The target is a four helix bundle protein from a Myxococcales bacterium.

Target sequence: MFGHQRLYCYNLCLGVAKRMPELIGSWPSGSGYLVDQLKRALSSVILNIAEGNGRKSIKERRRFFDIAIGSAAEVSSIFDVARAYGYITEPVYEELQSELLQVVRMLYKLK

Starting nanobody, numbered sequentially along the chain: QVQLQESGGGLVQPGGSLRLSCTASESSDNIVIMGWYRQISGKERELVARILFELDYTDYSDSVKGRFTITRDNTKNTVYLQMNSLKRGDTAVYYCNAFVWEDNELVEIWGQGTQVTVSS

The predicted pose of the binder on its target:
């Protein structure tokens, strides 16, 4: 429950997660591996932000937030692949990447 | 405020099984993450297993992978921890844990804990 920015960062990630069923529902049947990787990486961002938010130790909080940052970079790369395969439109891609960039910037400030 | 009700702990021999359950007191649209941590005597509380509800993603610690399974019952706002092939090192107090949205805040909630003892 510390800091309005930590909550906002978490909410951005959860907002991305809430859009995944609609987003991936249009992807071809051969995309299951990419879908699984996206779910894993995005879940890692969310879980590590939540875990780090509850830590009193600055060192432990930084560790969890660093993992979240790395996972956010992985999510960004998965969206690059999805765009290259034509699974998502350019406007949707730009919106998702903008939200991930904001998450990463906030995590650097908060860690 | 959401409260967590745990059950299912007890005494079991090595190689045995137990099933823990945890029910949240309120309906689940506000629960984001639910799962289990444990505290082995003399150690810090550690993750065992958890579910991120929105993505239906399960996360396990390495020490329990392949032996423990977390599941949920969407209709009862309940998670279960099936613990198989129990070892003496699994002896701990097991705590249910949840992250819940309440009034625009993410609130972490803990159960009171249930003792699991693996002993011959």
């Amino acid at each position: 429950m510390f800091g309005h920015q930590r909550l906002y960062c978490y909410n951005l990630c959860l907002g991305v997660a809430k859009r995944m069923p609609e987003l991936i529902g249009s992807w071809p049947s051969g995309s299951g591996y990419l879908v699984d990787q996206l779910k894993r990486a995005l879940s890692s961002v969310i879980l590590n932000i939540a875990e780090g938010n509850g830590r009193k130790s600055i060192k432990e909080r930084r560790r969890f937030f660093d993992i979240a940052i790395g996972s956010a970079a992985e999510v960004s790369s998965i969206f690059d692949v999805a765009r290259a395969y034509g699974y998502i439109t350019e406007p949707v891609y730009e919106e998702l990447q903008s939200e991930l960039l904001q998450v990463v910037r906030m995590l650097y400030k908060l860690k | 405020q959401v409260q967590l009700q745990e059950s299912g702990g007890g005494l079991v021999q090595p190689g045995g099984s137990l099933r823990l359950s945890c029910t949240a007191s309120e309906s689940s649209d506000n629960i984001v993450i639910m799962g289990w941590y444990r505290q082995i005597s003399g150690k810090e509380r550690e993750l065992v297993a958890r579910i991120l509800f929105e993505l239906d993603y399960t996360d396990y610690s390495d020490s329990v992978k392949g032996r423990f399974t977390i599941t949920r019952d969407n209709t009862k706002n309940t998670v279960y921890l099936q613990m198989n092939s129990l070892k003496r090192g699994d002896t701990a107090v097991y705590y249910c844990n949840a992250f819940v949205w309440e009034d625009n805040e993410l609130v972490e909630i803990w159960g009171q804990g249930t003792q699991v003892t693996v002993s011959s």

All structures and binding effects here come from computation, not from measurement.

The first round tries E54N in the binder's CDR2, where the glutamate lies against target L14, A17 and K18. Binding is predicted to come out weaker than for the starting design, which remains the baseline. The pose shifts, and the asparagine keeps L14 and hydrogen bonds to target Y10, but leaves A17 and K18. Losing reach and a negative charge near that lysine may outweigh the new bond.

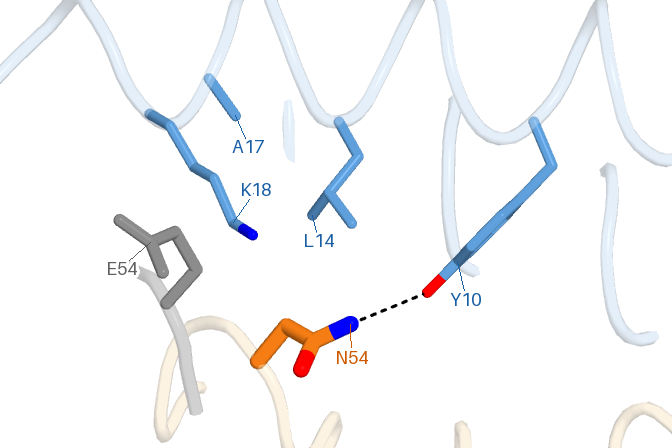
E54N beside target Y10, L14, A17 and K18, with the old side chain gray, the new one orange and target residues blue. In every panel, a dashed line is a polar contact in that particular model; the text goes by what most predictions agree on, which may be fewer bonds.

Next is R50N, replacing a CDR2 arginine that rests on target L47 and forms a salt bridge with E51. The modelled complex seems far more loosely bound, and no reliable pose emerges. A short, neutral asparagine probably supplies neither the charge pairing nor the cover over L47.

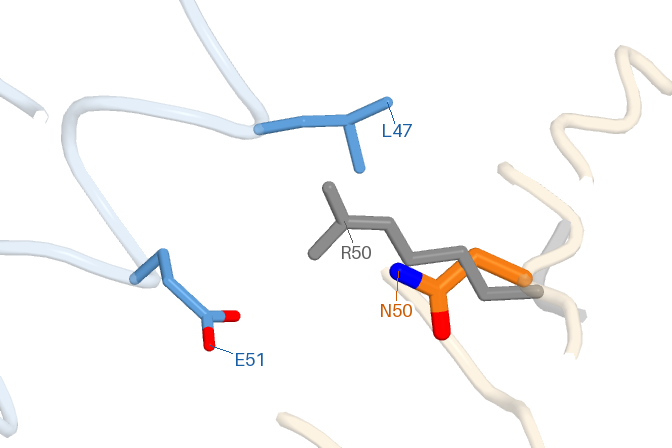
R50N laid onto the earlier pose, near target L47 and E51.

L52I alters a CDR2 leucine nestled against target S43 and I46. It leaves the binder's predicted hold looser than the baseline's, with an uncertain pose. Isoleucine is just as hydrophobic but branches nearer the backbone, so shape appears to matter here.

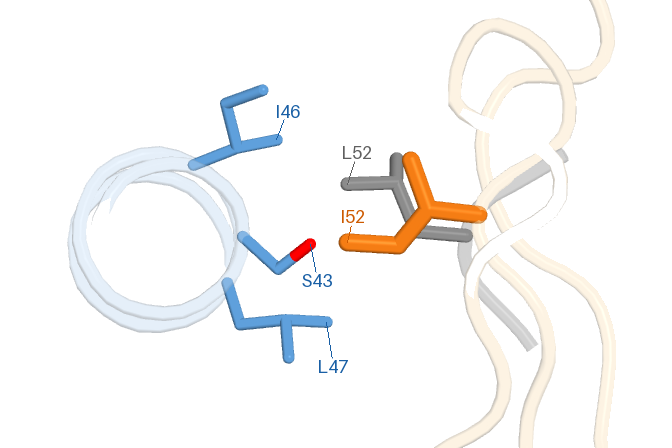
L52I with target S43, I46 and L47.

Y57L replaces the CDR2 tyrosine that spans target R40, S43 and L47. Predicted binding comes out much weaker, and the binder cannot be placed with confidence. A broad ring with a polar tip plausibly suits this mixed surface better than a smaller aliphatic group.

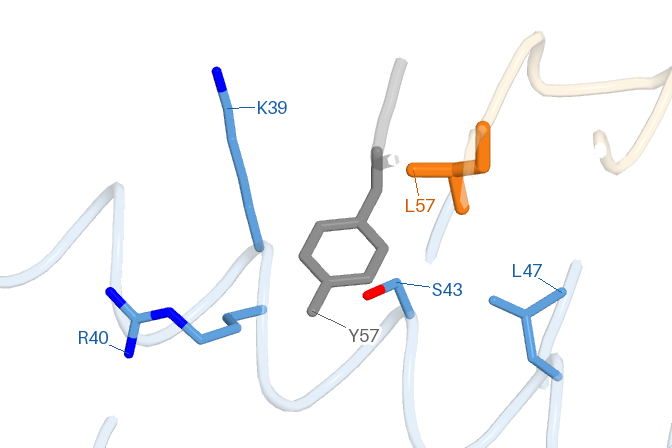
Y57L with target K39, R40, S43 and L47.

L55K changes the CDR2 leucine seated among target A17, M20, L42 and S43. The computed complex seems far more loosely bound and has no dependable pose. Burying a charge in this largely nonpolar patch is likely to be costly.

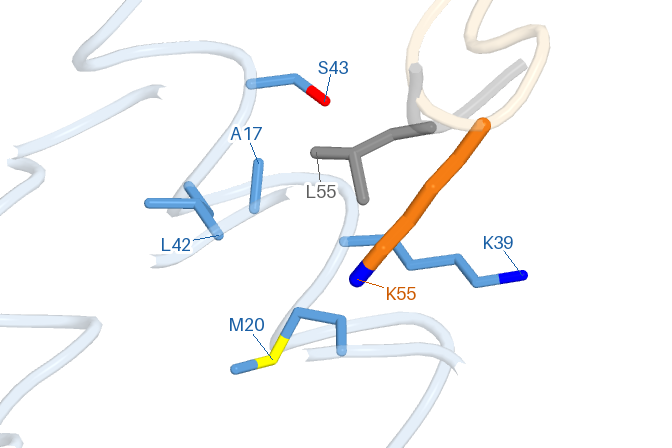
L55K laid onto the earlier pose, near target A17, M20, K39, L42 and S43.

L55I puts isoleucine into the same patch. This leaves the expected hold looser, again without a trustworthy pose. The penalty is smaller than for lysine, suggesting that hydrophobicity helps but leucine's shape also counts. The starting design is still the baseline.

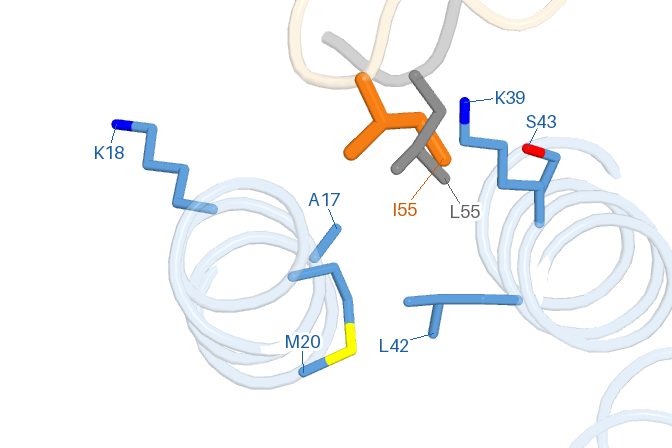
L55I with target A17, K18, M20, K39, L42 and S43.

In CDR1, V32S replaces a valine that leans on target Y10. Binding is predicted to come out stronger, and V32S joins the baseline. The serine hydrogen bonds to Y10, while binder E54 slips away from target A17 and K18. A small polar group may suit the tyrosine's edge better than a branched hydrocarbon.

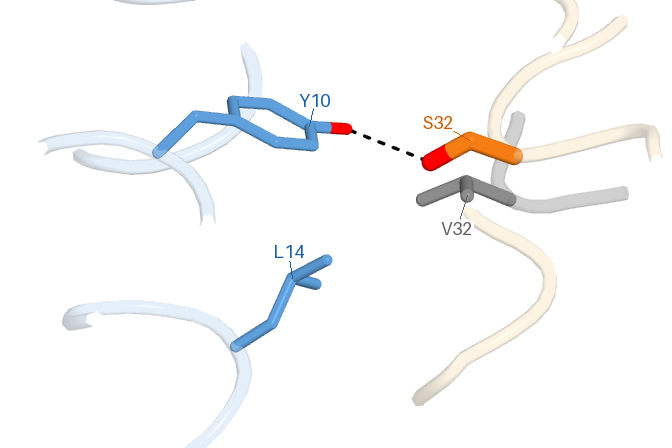
V32S with target Y10 and L14.

The next round tries F99H in CDR3, where the phenylalanine covers target A50. The modelled complex seems more loosely bound than the baseline. Histidine still reaches A50, so the contacts alone do not explain the drop, though a smaller, more polar ring may be a poorer partner for a methyl group.

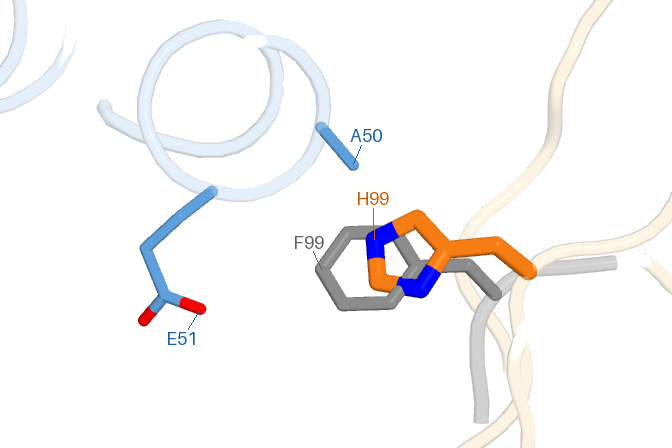
F99H with target A50 and E51.

L106K changes a CDR3 leucine that now touches target Y10 and A50. It leaves the predicted hold much looser, with no convincing pose. As at binder position 55, lysine probably brings charge where nonpolar packing is preferred.

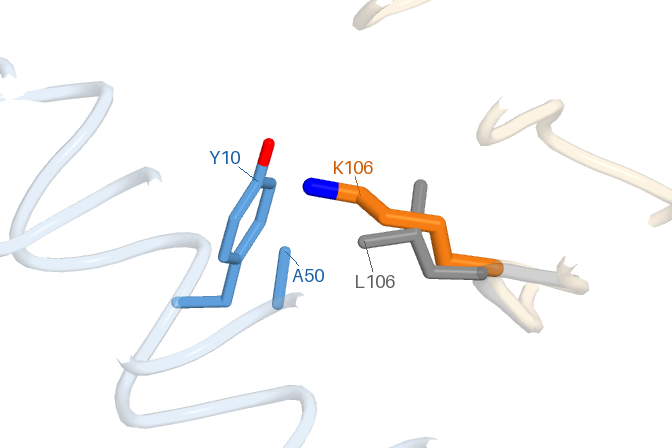
L106K laid onto the earlier pose, near target Y10 and A50.

N104D alters a CDR3 asparagine that only grazes target L7. Computed binding comes out stronger, so N104D is carried forward with V32S. The aspartate merely brushes target H4 and L7, but contacts change elsewhere. Binder S32 trades its bond to Y10 for contact with target L14, binder E54 regains K18, and binder L55 meets M20. Meanwhile binder D59 leaves target L47, and binder W101 leaves Y10. The benefit may be indirect, as these contacts offer no clear cause.

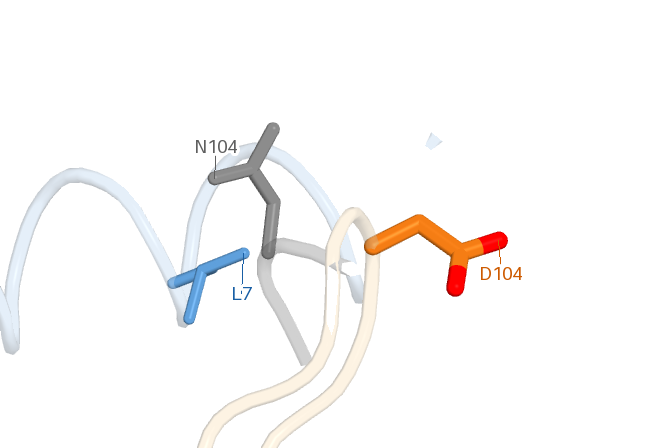
N104D near target L7, with the old binder laid onto the new pose.

F99W enlarges the binder ring over target A50. The complex is predicted to be far more loosely bound than the new baseline. Tryptophan keeps A50 and extends to target N53 and G54, but binder S32, E54 and L55 lose the contacts they have just gained. The extra bulk may nudge the binder out of its better seating.

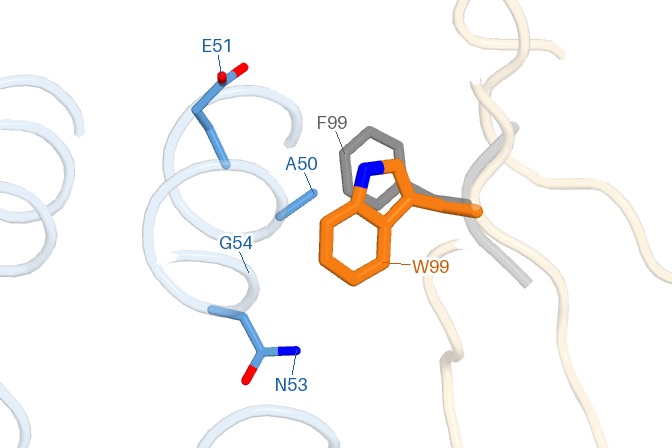
F99W with target A50, E51, N53 and G54.

S32R lengthens the CDR1 residue that now rests on target L14. It leaves the modelled hold looser. Arginine only skims target Y10 and L14, and binder L55 loses M20, although binder L52 and D59 pick up target L47. Taken with the valine result, this suggests a preference for a side chain both small and polar.

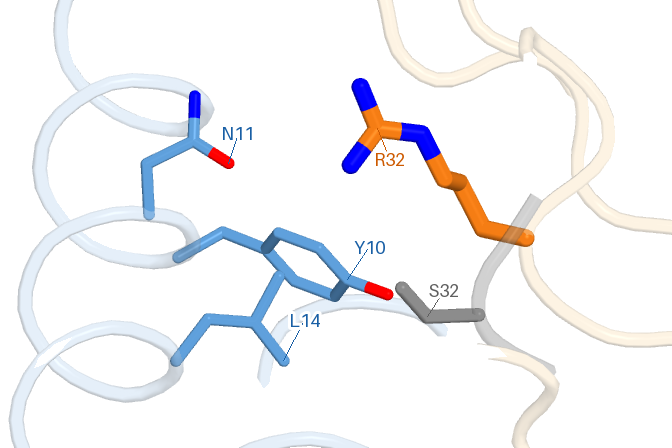
S32R with target Y10, N11 and L14.

L52F places a ring where the binder's leucine meets target S43 and I46. Predicted binding comes out much weaker. Phenylalanine keeps S43 but exchanges I46 for L47, and target E51 loses both its salt bridge with binder R50 and its hydrogen bond with binder Y37. A poor fit here seems to disturb the polar anchor nearby.

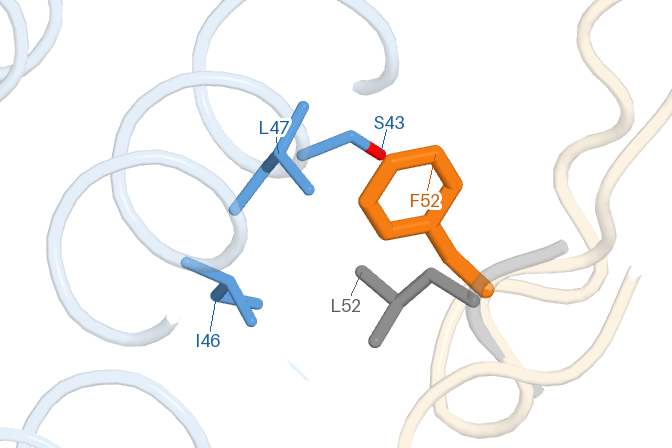
L52F with target S43, I46 and L47.

F99L removes the binder's aromatic ring from target A50. The computed complex seems far more loosely bound. Leucine touches target Y10 instead, and binder L106 also loses A50. Considering histidine and tryptophan too, this site appears to favor a nonpolar ring of phenylalanine's size.

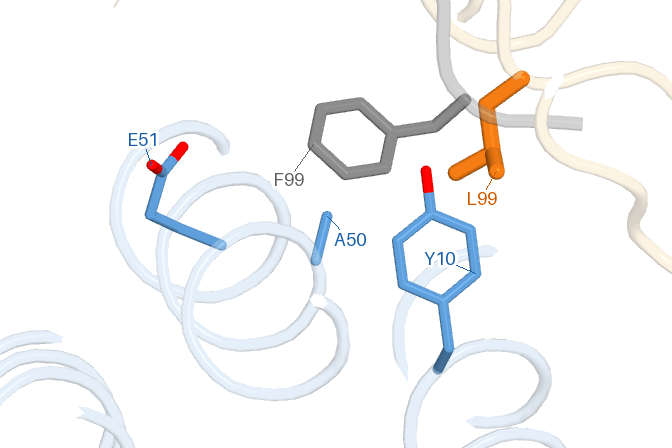
F99L with target Y10, A50 and E51.

E105Q neutralizes a CDR3 glutamate that makes only glancing contact with target L7. It leaves the predicted hold about as it was, and the baseline is unchanged. Glutamine grazes L7 in the same way, so this peripheral charge probably matters little.

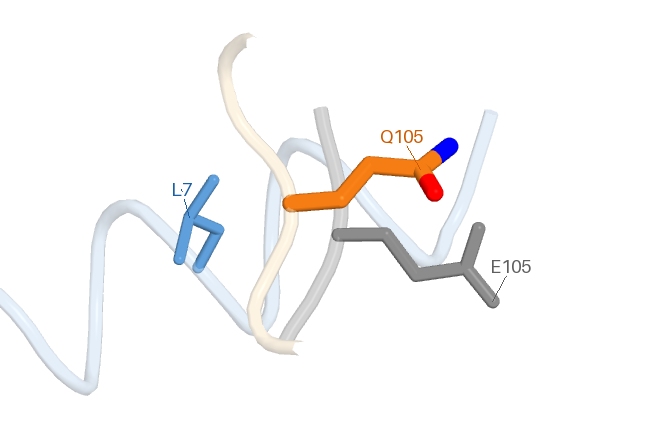
E105Q with target L7.

L52I returns, now alongside V32S and N104D, again replacing the leucine against target S43 and I46. Binding is expected to come out much weaker than for the baseline, and the pose is unresolved. Neither isoleucine nor phenylalanine seems able to reproduce leucine's fit.

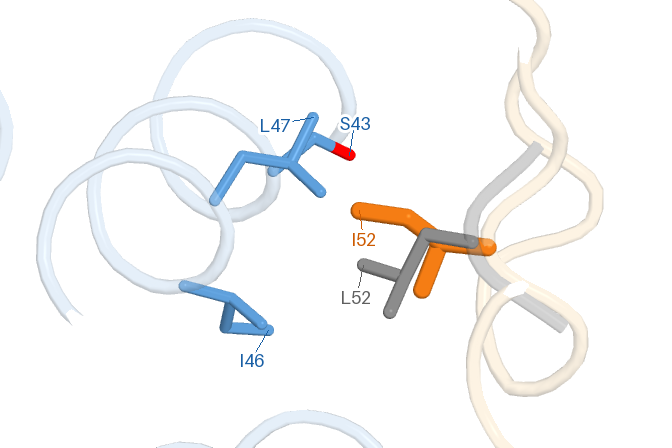
L52I on the updated baseline, with target S43, I46 and L47.

W101M replaces a CDR3 tryptophan lying against target L7 and N11. The modelled complex seems more tightly bound, and the mutation is kept. Methionine retains L7 and swaps N11 for Y10, while binder E108 no longer sits close to the like charge of target E51. A flexible hydrophobic chain may settle here more easily than a rigid double ring, and reduced repulsion may also help.

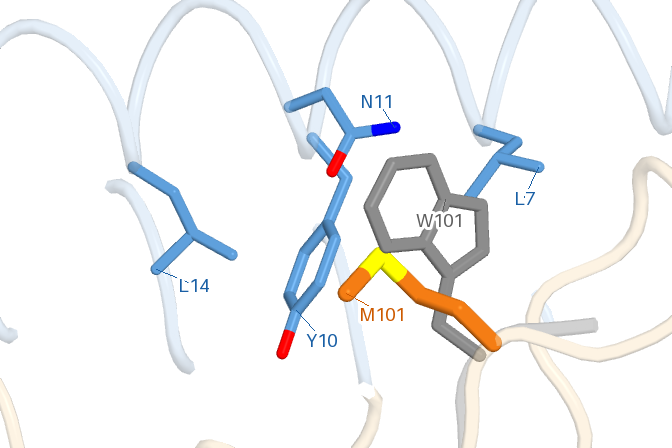
W101M with target L7, Y10, N11 and L14.

The best design carries V32S, N104D and W101M. It is predicted to bind far better than the starting nanobody, with a confidently modelled interface.

Final sequence: QVQLQESGGGLVQPGGSLRLSCTASESSDNISIMGWYRQISGKERELVARILFELDYTDYSDSVKGRFTITRDNTKNTVYLQMNSLKRGDTAVYYCNAFVMEDDELVEIWGQGTQVTVSS

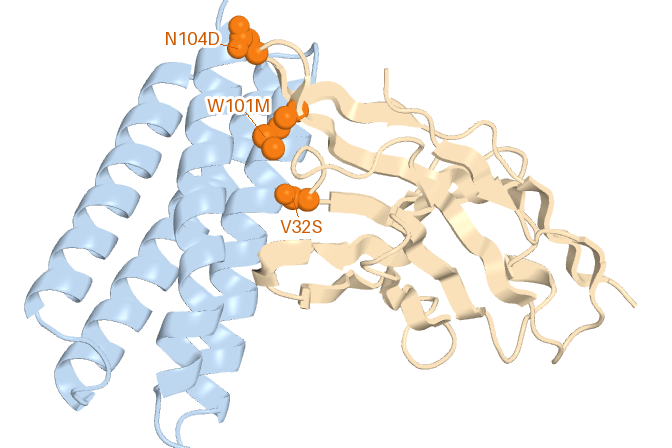
The final complex, with the target pale blue, the binder pale orange and the side chains that differ from the start as orange spheres.

The predictions favor a binder whose CDR2 fits this target closely. They call for leucine at binder 52 against target S43 and I46, leucine at 55 among target A17, M20, L42 and S43, and tyrosine at 57 across target R40, S43 and L47. Binder R50 supplies a long, positive partner for target E51, which also hydrogen bonds to framework Y37. Glutamate is preferred to asparagine at binder 54, beside target L14 and K18.

Around target L7, Y10, L14 and A50, the predictions favor a small polar residue at binder 32, phenylalanine at 99, a flexible hydrophobic chain at 101 and leucine at 106. On the rim, aspartate at binder 104 helps for unclear reasons, while 105 accepts glutamate or glutamine. The changes to avoid are lysine at the hydrophobic binder positions 55 and 106, arginine at 32, shorter side chains at 50 and 57, and reshaping at 52, 55 or 99, where even conservative substitutions weaken predicted binding.